Shaping a nanobody against a cysteine desulfurase

The surface we are covering has two parts: a helical face where phenylalanine and methionine sit beside acidic residues, and a strand that carries an arginine and runs into a loop with proline and tyrosine. It belongs to a Lactobacillaceae cysteine desulfurase, possibly a single domain of it, and our binder is a nanobody. Nothing here is measured experimentally; structures and binding effects alike are computational predictions.

Here is the target: MEKNQAQVLGDNDIYEINPDVKKYSLLDAGFVEGRNDHFKLQRPISGTSPYDARYLLKITISEGFSHLKMAITDKSGLHNLNIYKGKDTKSEIDDYKFMMNFLQEKNIVIKK

And here is the starting nanobody: DVQLVESGGGLVQPGGSLRLSCVASGFIFALDSFGWVRQAPGKGLEWVSDISLSGRTEYADSVKGRFAISRDNAKNTLYLQMNRLKPEDTAVYYCARHSYELVGGEWVQLTIAGQGTQVTVSS

Computed backbone of the complex, before any changes:
Amino acid sequence: MEKNQAQVLGDNDIYEINPDVKKYSLLDAGFVEGRNDHFKLQRPISGTSPYDARYLLKITISEGFSHLKMAITDKSGLHNLNIYKGKDTKSEIDDYKFMMNFLQEKNIVIKK
Amino acid sequence: DVQLVESGGGLVQPGGSLRLSCVASGFIFALDSFGWVRQAPGKGLEWVSDISLSGRTEYADSVKGRFAISRDNAKNTLYLQMNRLKPEDTAVYYCARHSYELVGGEWVQLTIAGQGTQVTVSS
């Protein structure tokens, strides 16, 4: 898989950094700028209960907008999970896809 | 600053309708879930409805079929359409933003609400 591409566990969709991505678009979408041009997005995936999010979406864009990392993890952020294998996760999958569509609309990523 | 401003309340007769609005600012509206809660005189908070970022809705049994929650991401606005209102719907209605913040190394769910709008259903 190319360095500018990423895929979360169980998802058939592959995402790529939009070649026209701009820093202001990342910030407007909720990415936080770290050192050395690292931009991180971390958002809970609420699913059916806004009071009990089981998953966290993590996205990192780095190396001058050339490196994309993506993962869906547990609440701690430490363990990659497959939401397509989780119990009753249809709502979480829907929310994840909505977040990725939002990032596409902001010209941050392209679905391959 | 995060702000939620409710409006659209008022006095209506039983069987009437109202549409509540909640205008949001200071955060990315499209990526959050929202809801409505209400507080009747002398009572605690009662959950009314939620809407997810993808548009999935849930309702308390007491309002199911009568109320409709919706959102307009382009206008940063949450709505509650209330039909066939009853005296027991009398309350201050609050919109609420459901978000998570990292506190002490753990994600903690944080719900922020506005100032509320009064709905009074009385003949």

Numbering is sequential along each chain, with no antibody scheme. We compare each mutant with the best design so far, which I'll call the reference.

It seems that S54K, placed in the starting design, is unfavorable to predicted binding. The serine hydrogen-bonds to target D95 and rests against F98 on the same helix. Lysine could in principle pair with that aspartate, but the mutant cannot be placed confidently, perhaps because the side chain is too long.

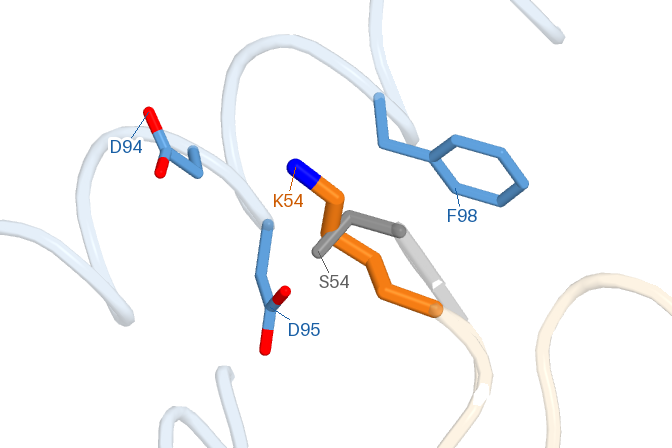
S54K near target D94, D95 and F98, with the old side chain gray, the new one orange and target residues blue. Each close-up shows one of several predicted models, with close polar atoms joined by dashes; the text follows the consensus of the predictions, so the two can differ.

We try S54G, and modelled binding drops. Again no reliable pose emerges. Glycine adds no bulk, so I infer that the serine's hydroxyl, or its firmer backbone, contributes something.

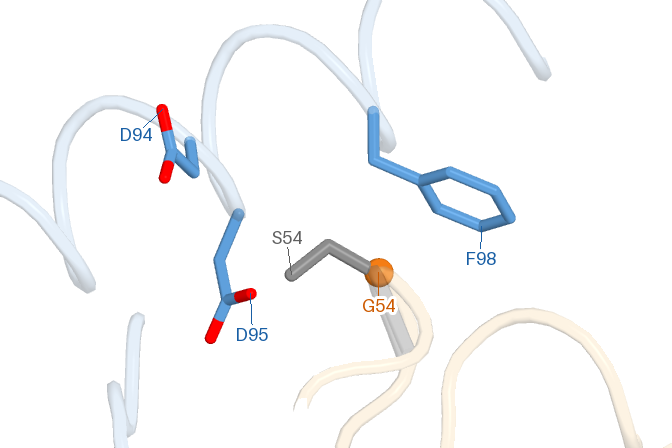
S54G beside target D94, D95 and F98.

Predicted binding, given L53F, falls. The leucine lies against target D95, F98 and M99, whereas the phenylalanine mutant has no dependable placement. Both side chains are hydrophobic, so shape is the likely difficulty.

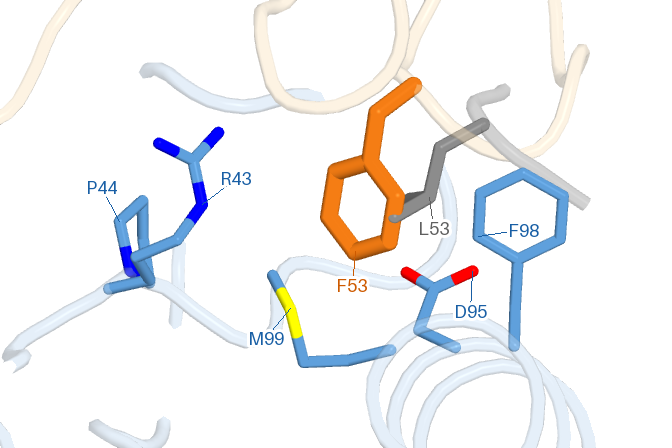
L53F with target R43, D95, F98 and M99.

Introduce L31G and you get a decline in computed binding. This leucine touches target R43, M99 and F102, and its backbone hydrogen-bonds to that arginine. With glycine the pose becomes uncertain, plausibly because a hydrophobic anchor is gone.

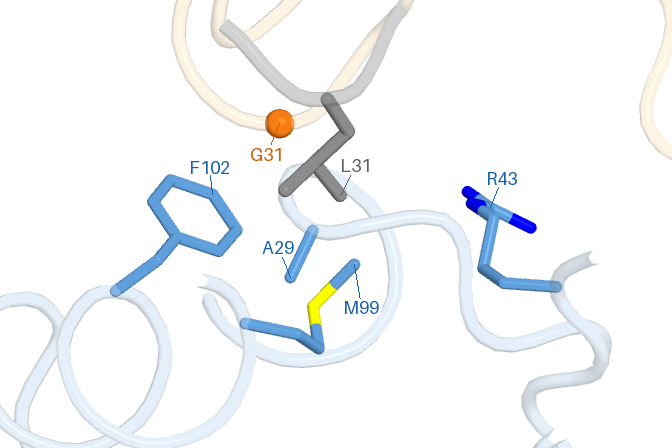
L31G among target A29, R43, M99 and F102.

Together, I28V and Q109A appear favorable to predicted binding. Binder position 28 shifts its contact from target A29 to F102. Alanine at 109 gives up a hydrogen bond to the backbone of target P50 but stays against target Y51, and binder Y100 gains contact with target D52. We cannot divide the credit, and both swaps enter the reference.

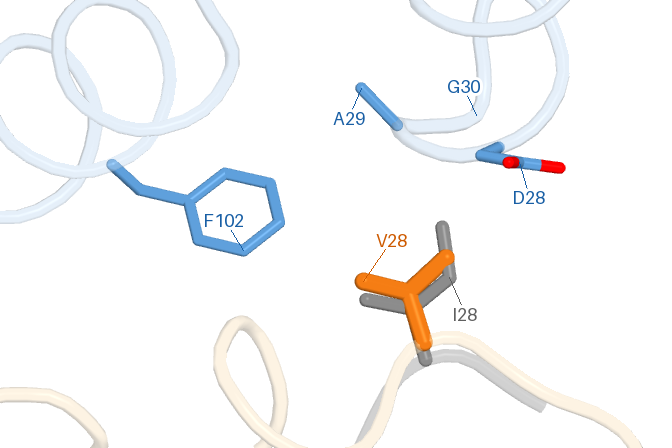
I28V near target D28, A29, G30 and F102.

We try V28I with L110D, and modelled binding drops sharply. The valine touches target F102, the leucine has no stable partner, and the mutant yields no trustworthy complex. Since the starting design accommodates isoleucine, I suspect the new charge, though this pair cannot establish that.

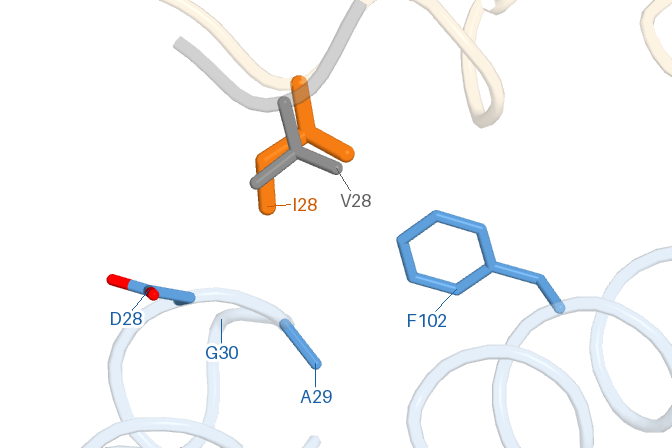
V28I near target D28, A29, G30 and F102.

Given L110G alone, expected binding stays about level. Neither residue holds a lasting contact with the target. Elsewhere, binder R56 picks up target G47, while binder Y100 loses its packing against target D52. The leucine seems dispensable, but without a gain the reference keeps it.

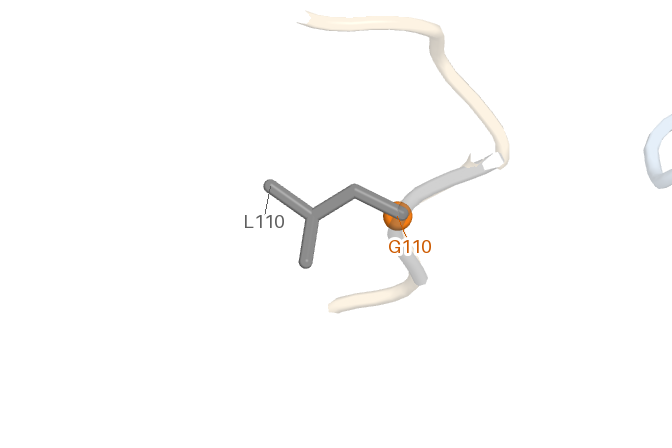
L110G, with no target residue close enough to draw.

Introduce H98I with G105Y and predicted binding declines. Isoleucine keeps the histidine's contacts with target P50 and Y51, and position 105 merely grazes target K75 instead of S76. Binder Y100 gains a hydrogen bond to target S46, and binder V108 meets target Y51. However, Y100 loses its hold on target D52 and its packing on A53, which may be the cost. Either swap could be responsible.

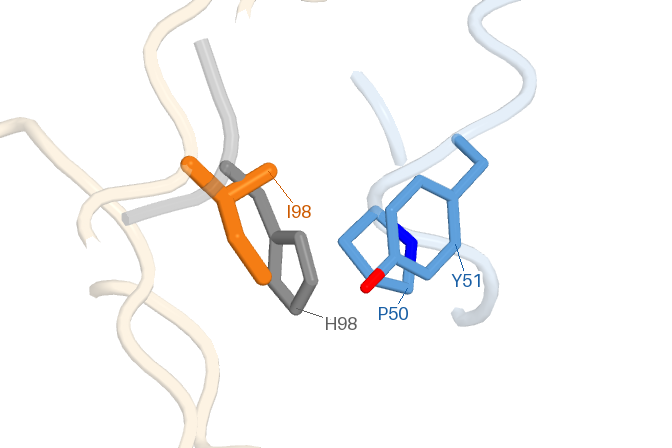
H98I beside target P50 and Y51.

It seems that S52D, placed in the reference, is unfavorable to computed binding. The serine only brushes target D95, and aspartate puts a second negative charge close to it. Repulsion is the natural reading, though binder Y100 also loses packing against target S46 and D52.

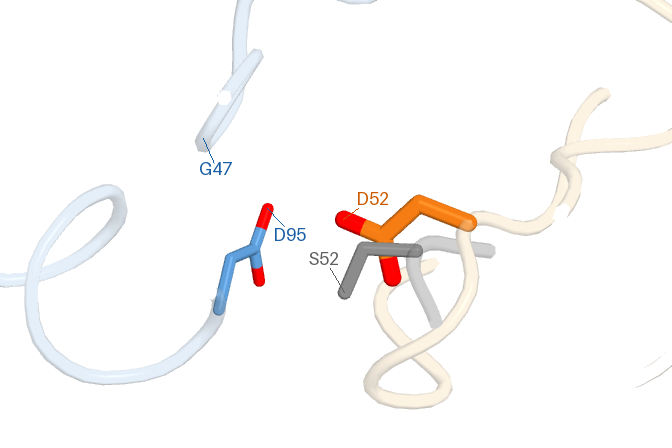
S52D near target G47 and D95.

We try D32T with S54F, and modelled binding falls steeply. Threonine cannot reproduce the aspartate's salt bridge to target R43, nor can phenylalanine supply the serine's hydroxyl to target D95. No convincing pose remains, and either loss, or the added bulk, could explain it.

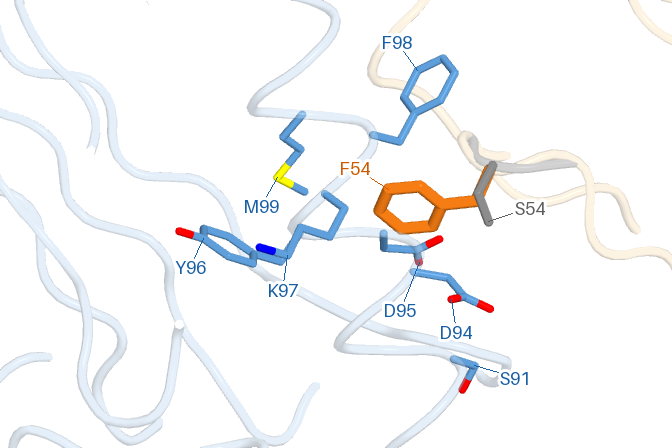
S54F laid onto the earlier design's pose, near target D94, D95 and F98.

Predicted binding, given R56S, rises. The arginine lies against target T48 and S91, while serine only skims T48, and binder Y100 loses some packing too. These contacts don't explain the gain, although a long, flexible arginine may be costly to hold in place. The swap joins the reference.

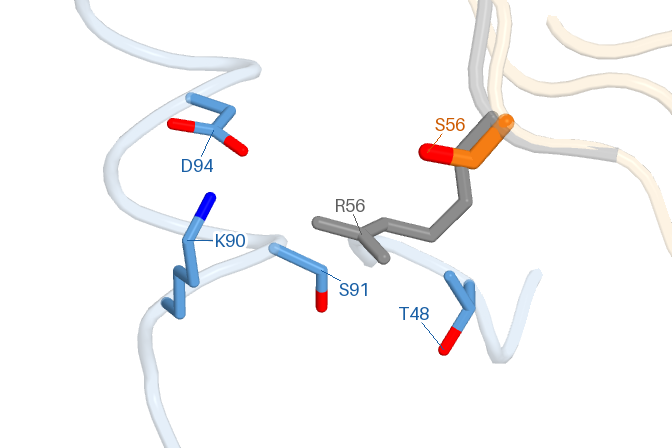
R56S with target T48, K90, S91 and D94.

Introduce Y100W and you get an improvement in computed binding. The tyrosine touches target P44 and A53 and hydrogen-bonds to the target backbone at P50, D52 and A53. Tryptophan gives up those bonds and spreads across target P44, S46, P50, D52 and A53. Apparently this loop rewards a broad ring surface, and we carry W100 forward.

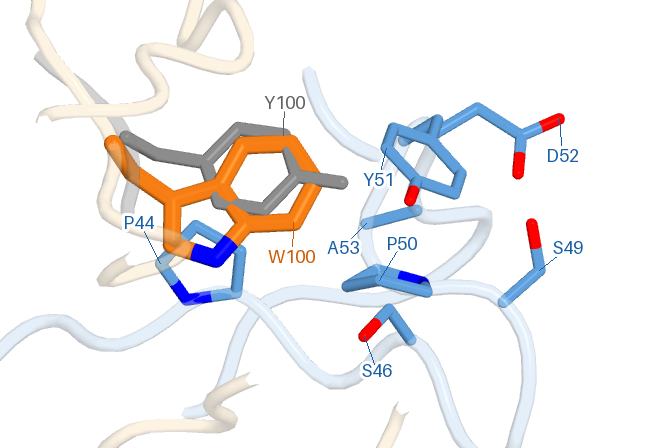
Y100W with target P44, S46, P50, D52 and A53.

Placed in this updated reference, L53F appears strongly unfavorable to predicted binding. Leucine still fits against target D95, F98 and M99, and phenylalanine again leaves the complex unresolved. The changes elsewhere seem to have made no room for a rigid ring.

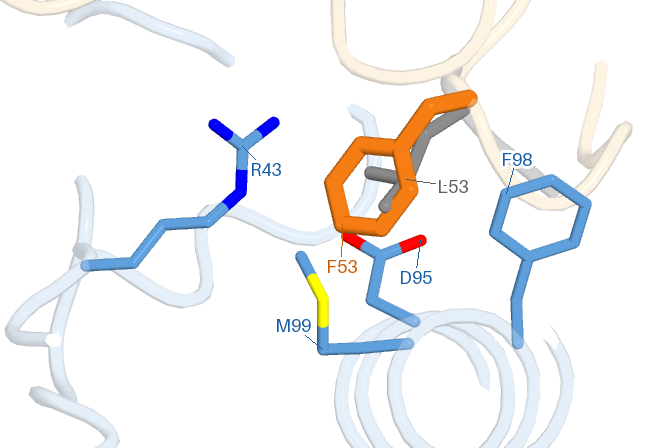
L53F among target R43, D95, F98 and M99.

We try A30L, and modelled binding drops. Alanine touches target F102; leucine reaches target F98 as well, and new contacts form elsewhere. But binder L31 loses target M99, binder D32 loses its salt bridge to target R43, and binder D50 loses its hydrogen bond to target Y51. The extra bulk probably nudges the binder away from more valuable interactions.

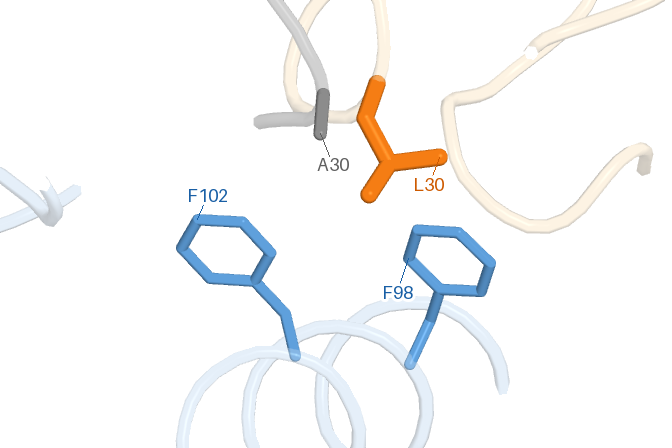
A30L beside target F98 and F102.

Given H98I and W100V, expected binding drops a long way. Position 98 still meets target P50 and Y51, but valine reaches only target P44 and Y51, surrendering most of the tryptophan's coverage. Binder W107 also leaves target Q42 and L56, bonding instead to the backbone of target A53. Lost packing is a plausible cause, though neither swap is tested alone.

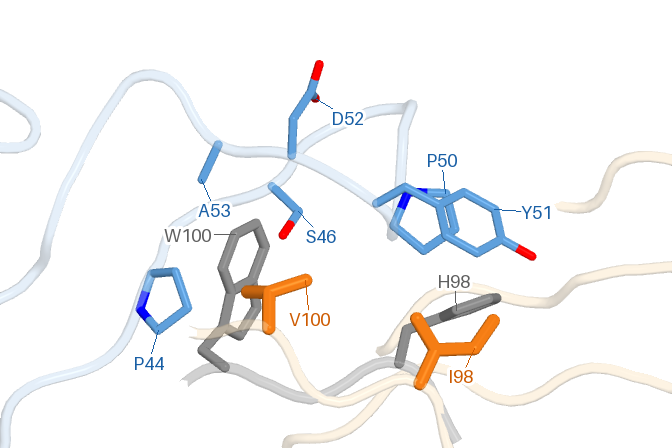
W100V and H98I with target P44, S46, P50, Y51, D52 and A53.

Introduce S52F with G105S and you get a decline in predicted binding. Binder S52 hardly reaches target G47 and D95, whereas phenylalanine settles against target T48 and P50. Position 105 loses its faint touch on target S76. Meanwhile, hydrogen bonds vanish from binder D50 to target Y51 and from binder S54 to target D95. The ring may displace its neighbors, but we cannot separate the swaps.

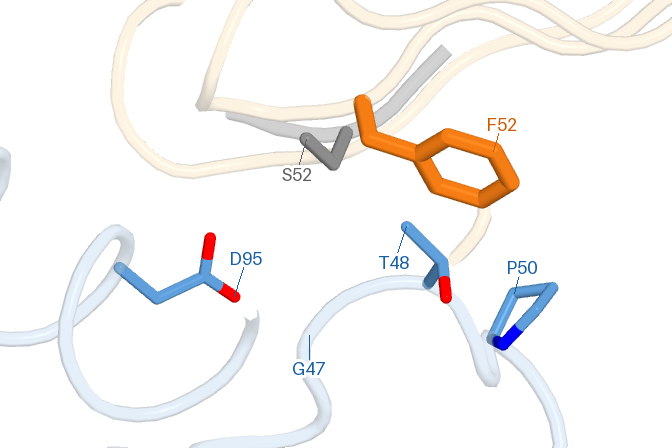
S52F near target G47, T48, P50 and D95.

It seems that L31N is highly unfavorable to computed binding. Asparagine is close to leucine in size, but brings a polar amide where leucine meets target R43, M99 and F102, and no credible pose is found. Taken with the glycine mutant, this suggests that the site needs hydrophobic bulk.

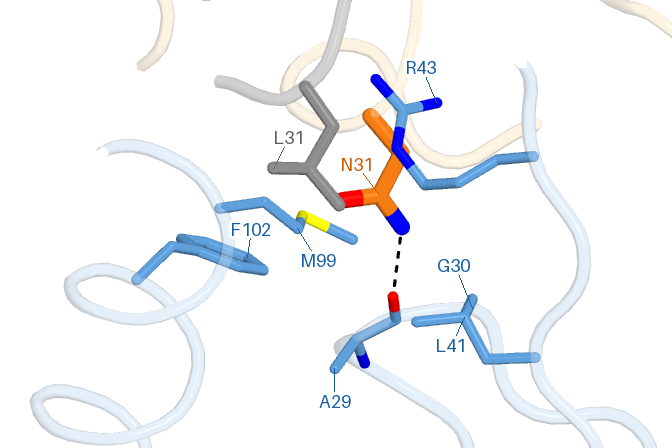
L31N among target A29, R43, M99 and F102.

The best design overall therefore carries I28V, R56S, Y100W and Q109A. It is predicted to bind far better than the start, with moderate confidence in the modelled interface.

Here is its sequence: DVQLVESGGGLVQPGGSLRLSCVASGFVFALDSFGWVRQAPGKGLEWVSDISLSGSTEYADSVKGRFAISRDNAKNTLYLQMNRLKPEDTAVYYCARHSWELVGGEWVALTIAGQGTQVTVSS

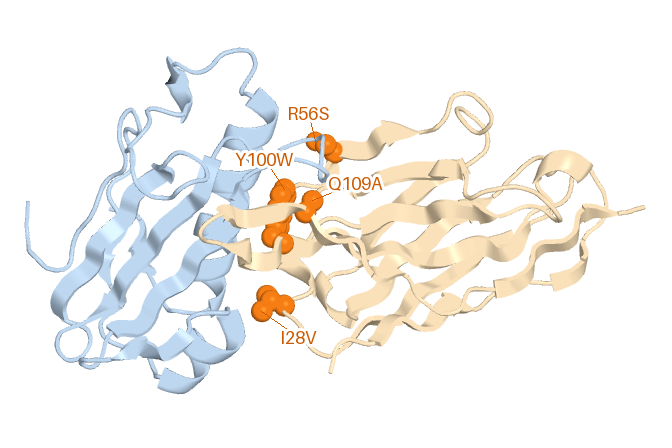
The whole final complex, with the target pale blue, the binder pale orange and side chains that differ from the start as orange spheres.

So what does this target want? On the helical face around target F98, M99 and F102, the predictions favor leucines at binder positions 31 and 53, with a small alanine at 30. Beside them, they favor keeping binder S54 for its hydrogen bond to target D95, and probably binder D32 and D50 as partners for target R43 and Y51. Over the target's strand and loop they favor broad aromatic packing from binder W100, accompanied by H98 and W107. They also prefer serine to arginine at binder position 56, and V28 with A109 as a pair.

They argue against glycine or a polar residue at binder position 31, a ring at 53 and extra bulk at 30. Near target D95, they favor keeping binder positions 52 and 54 small, polar and uncharged.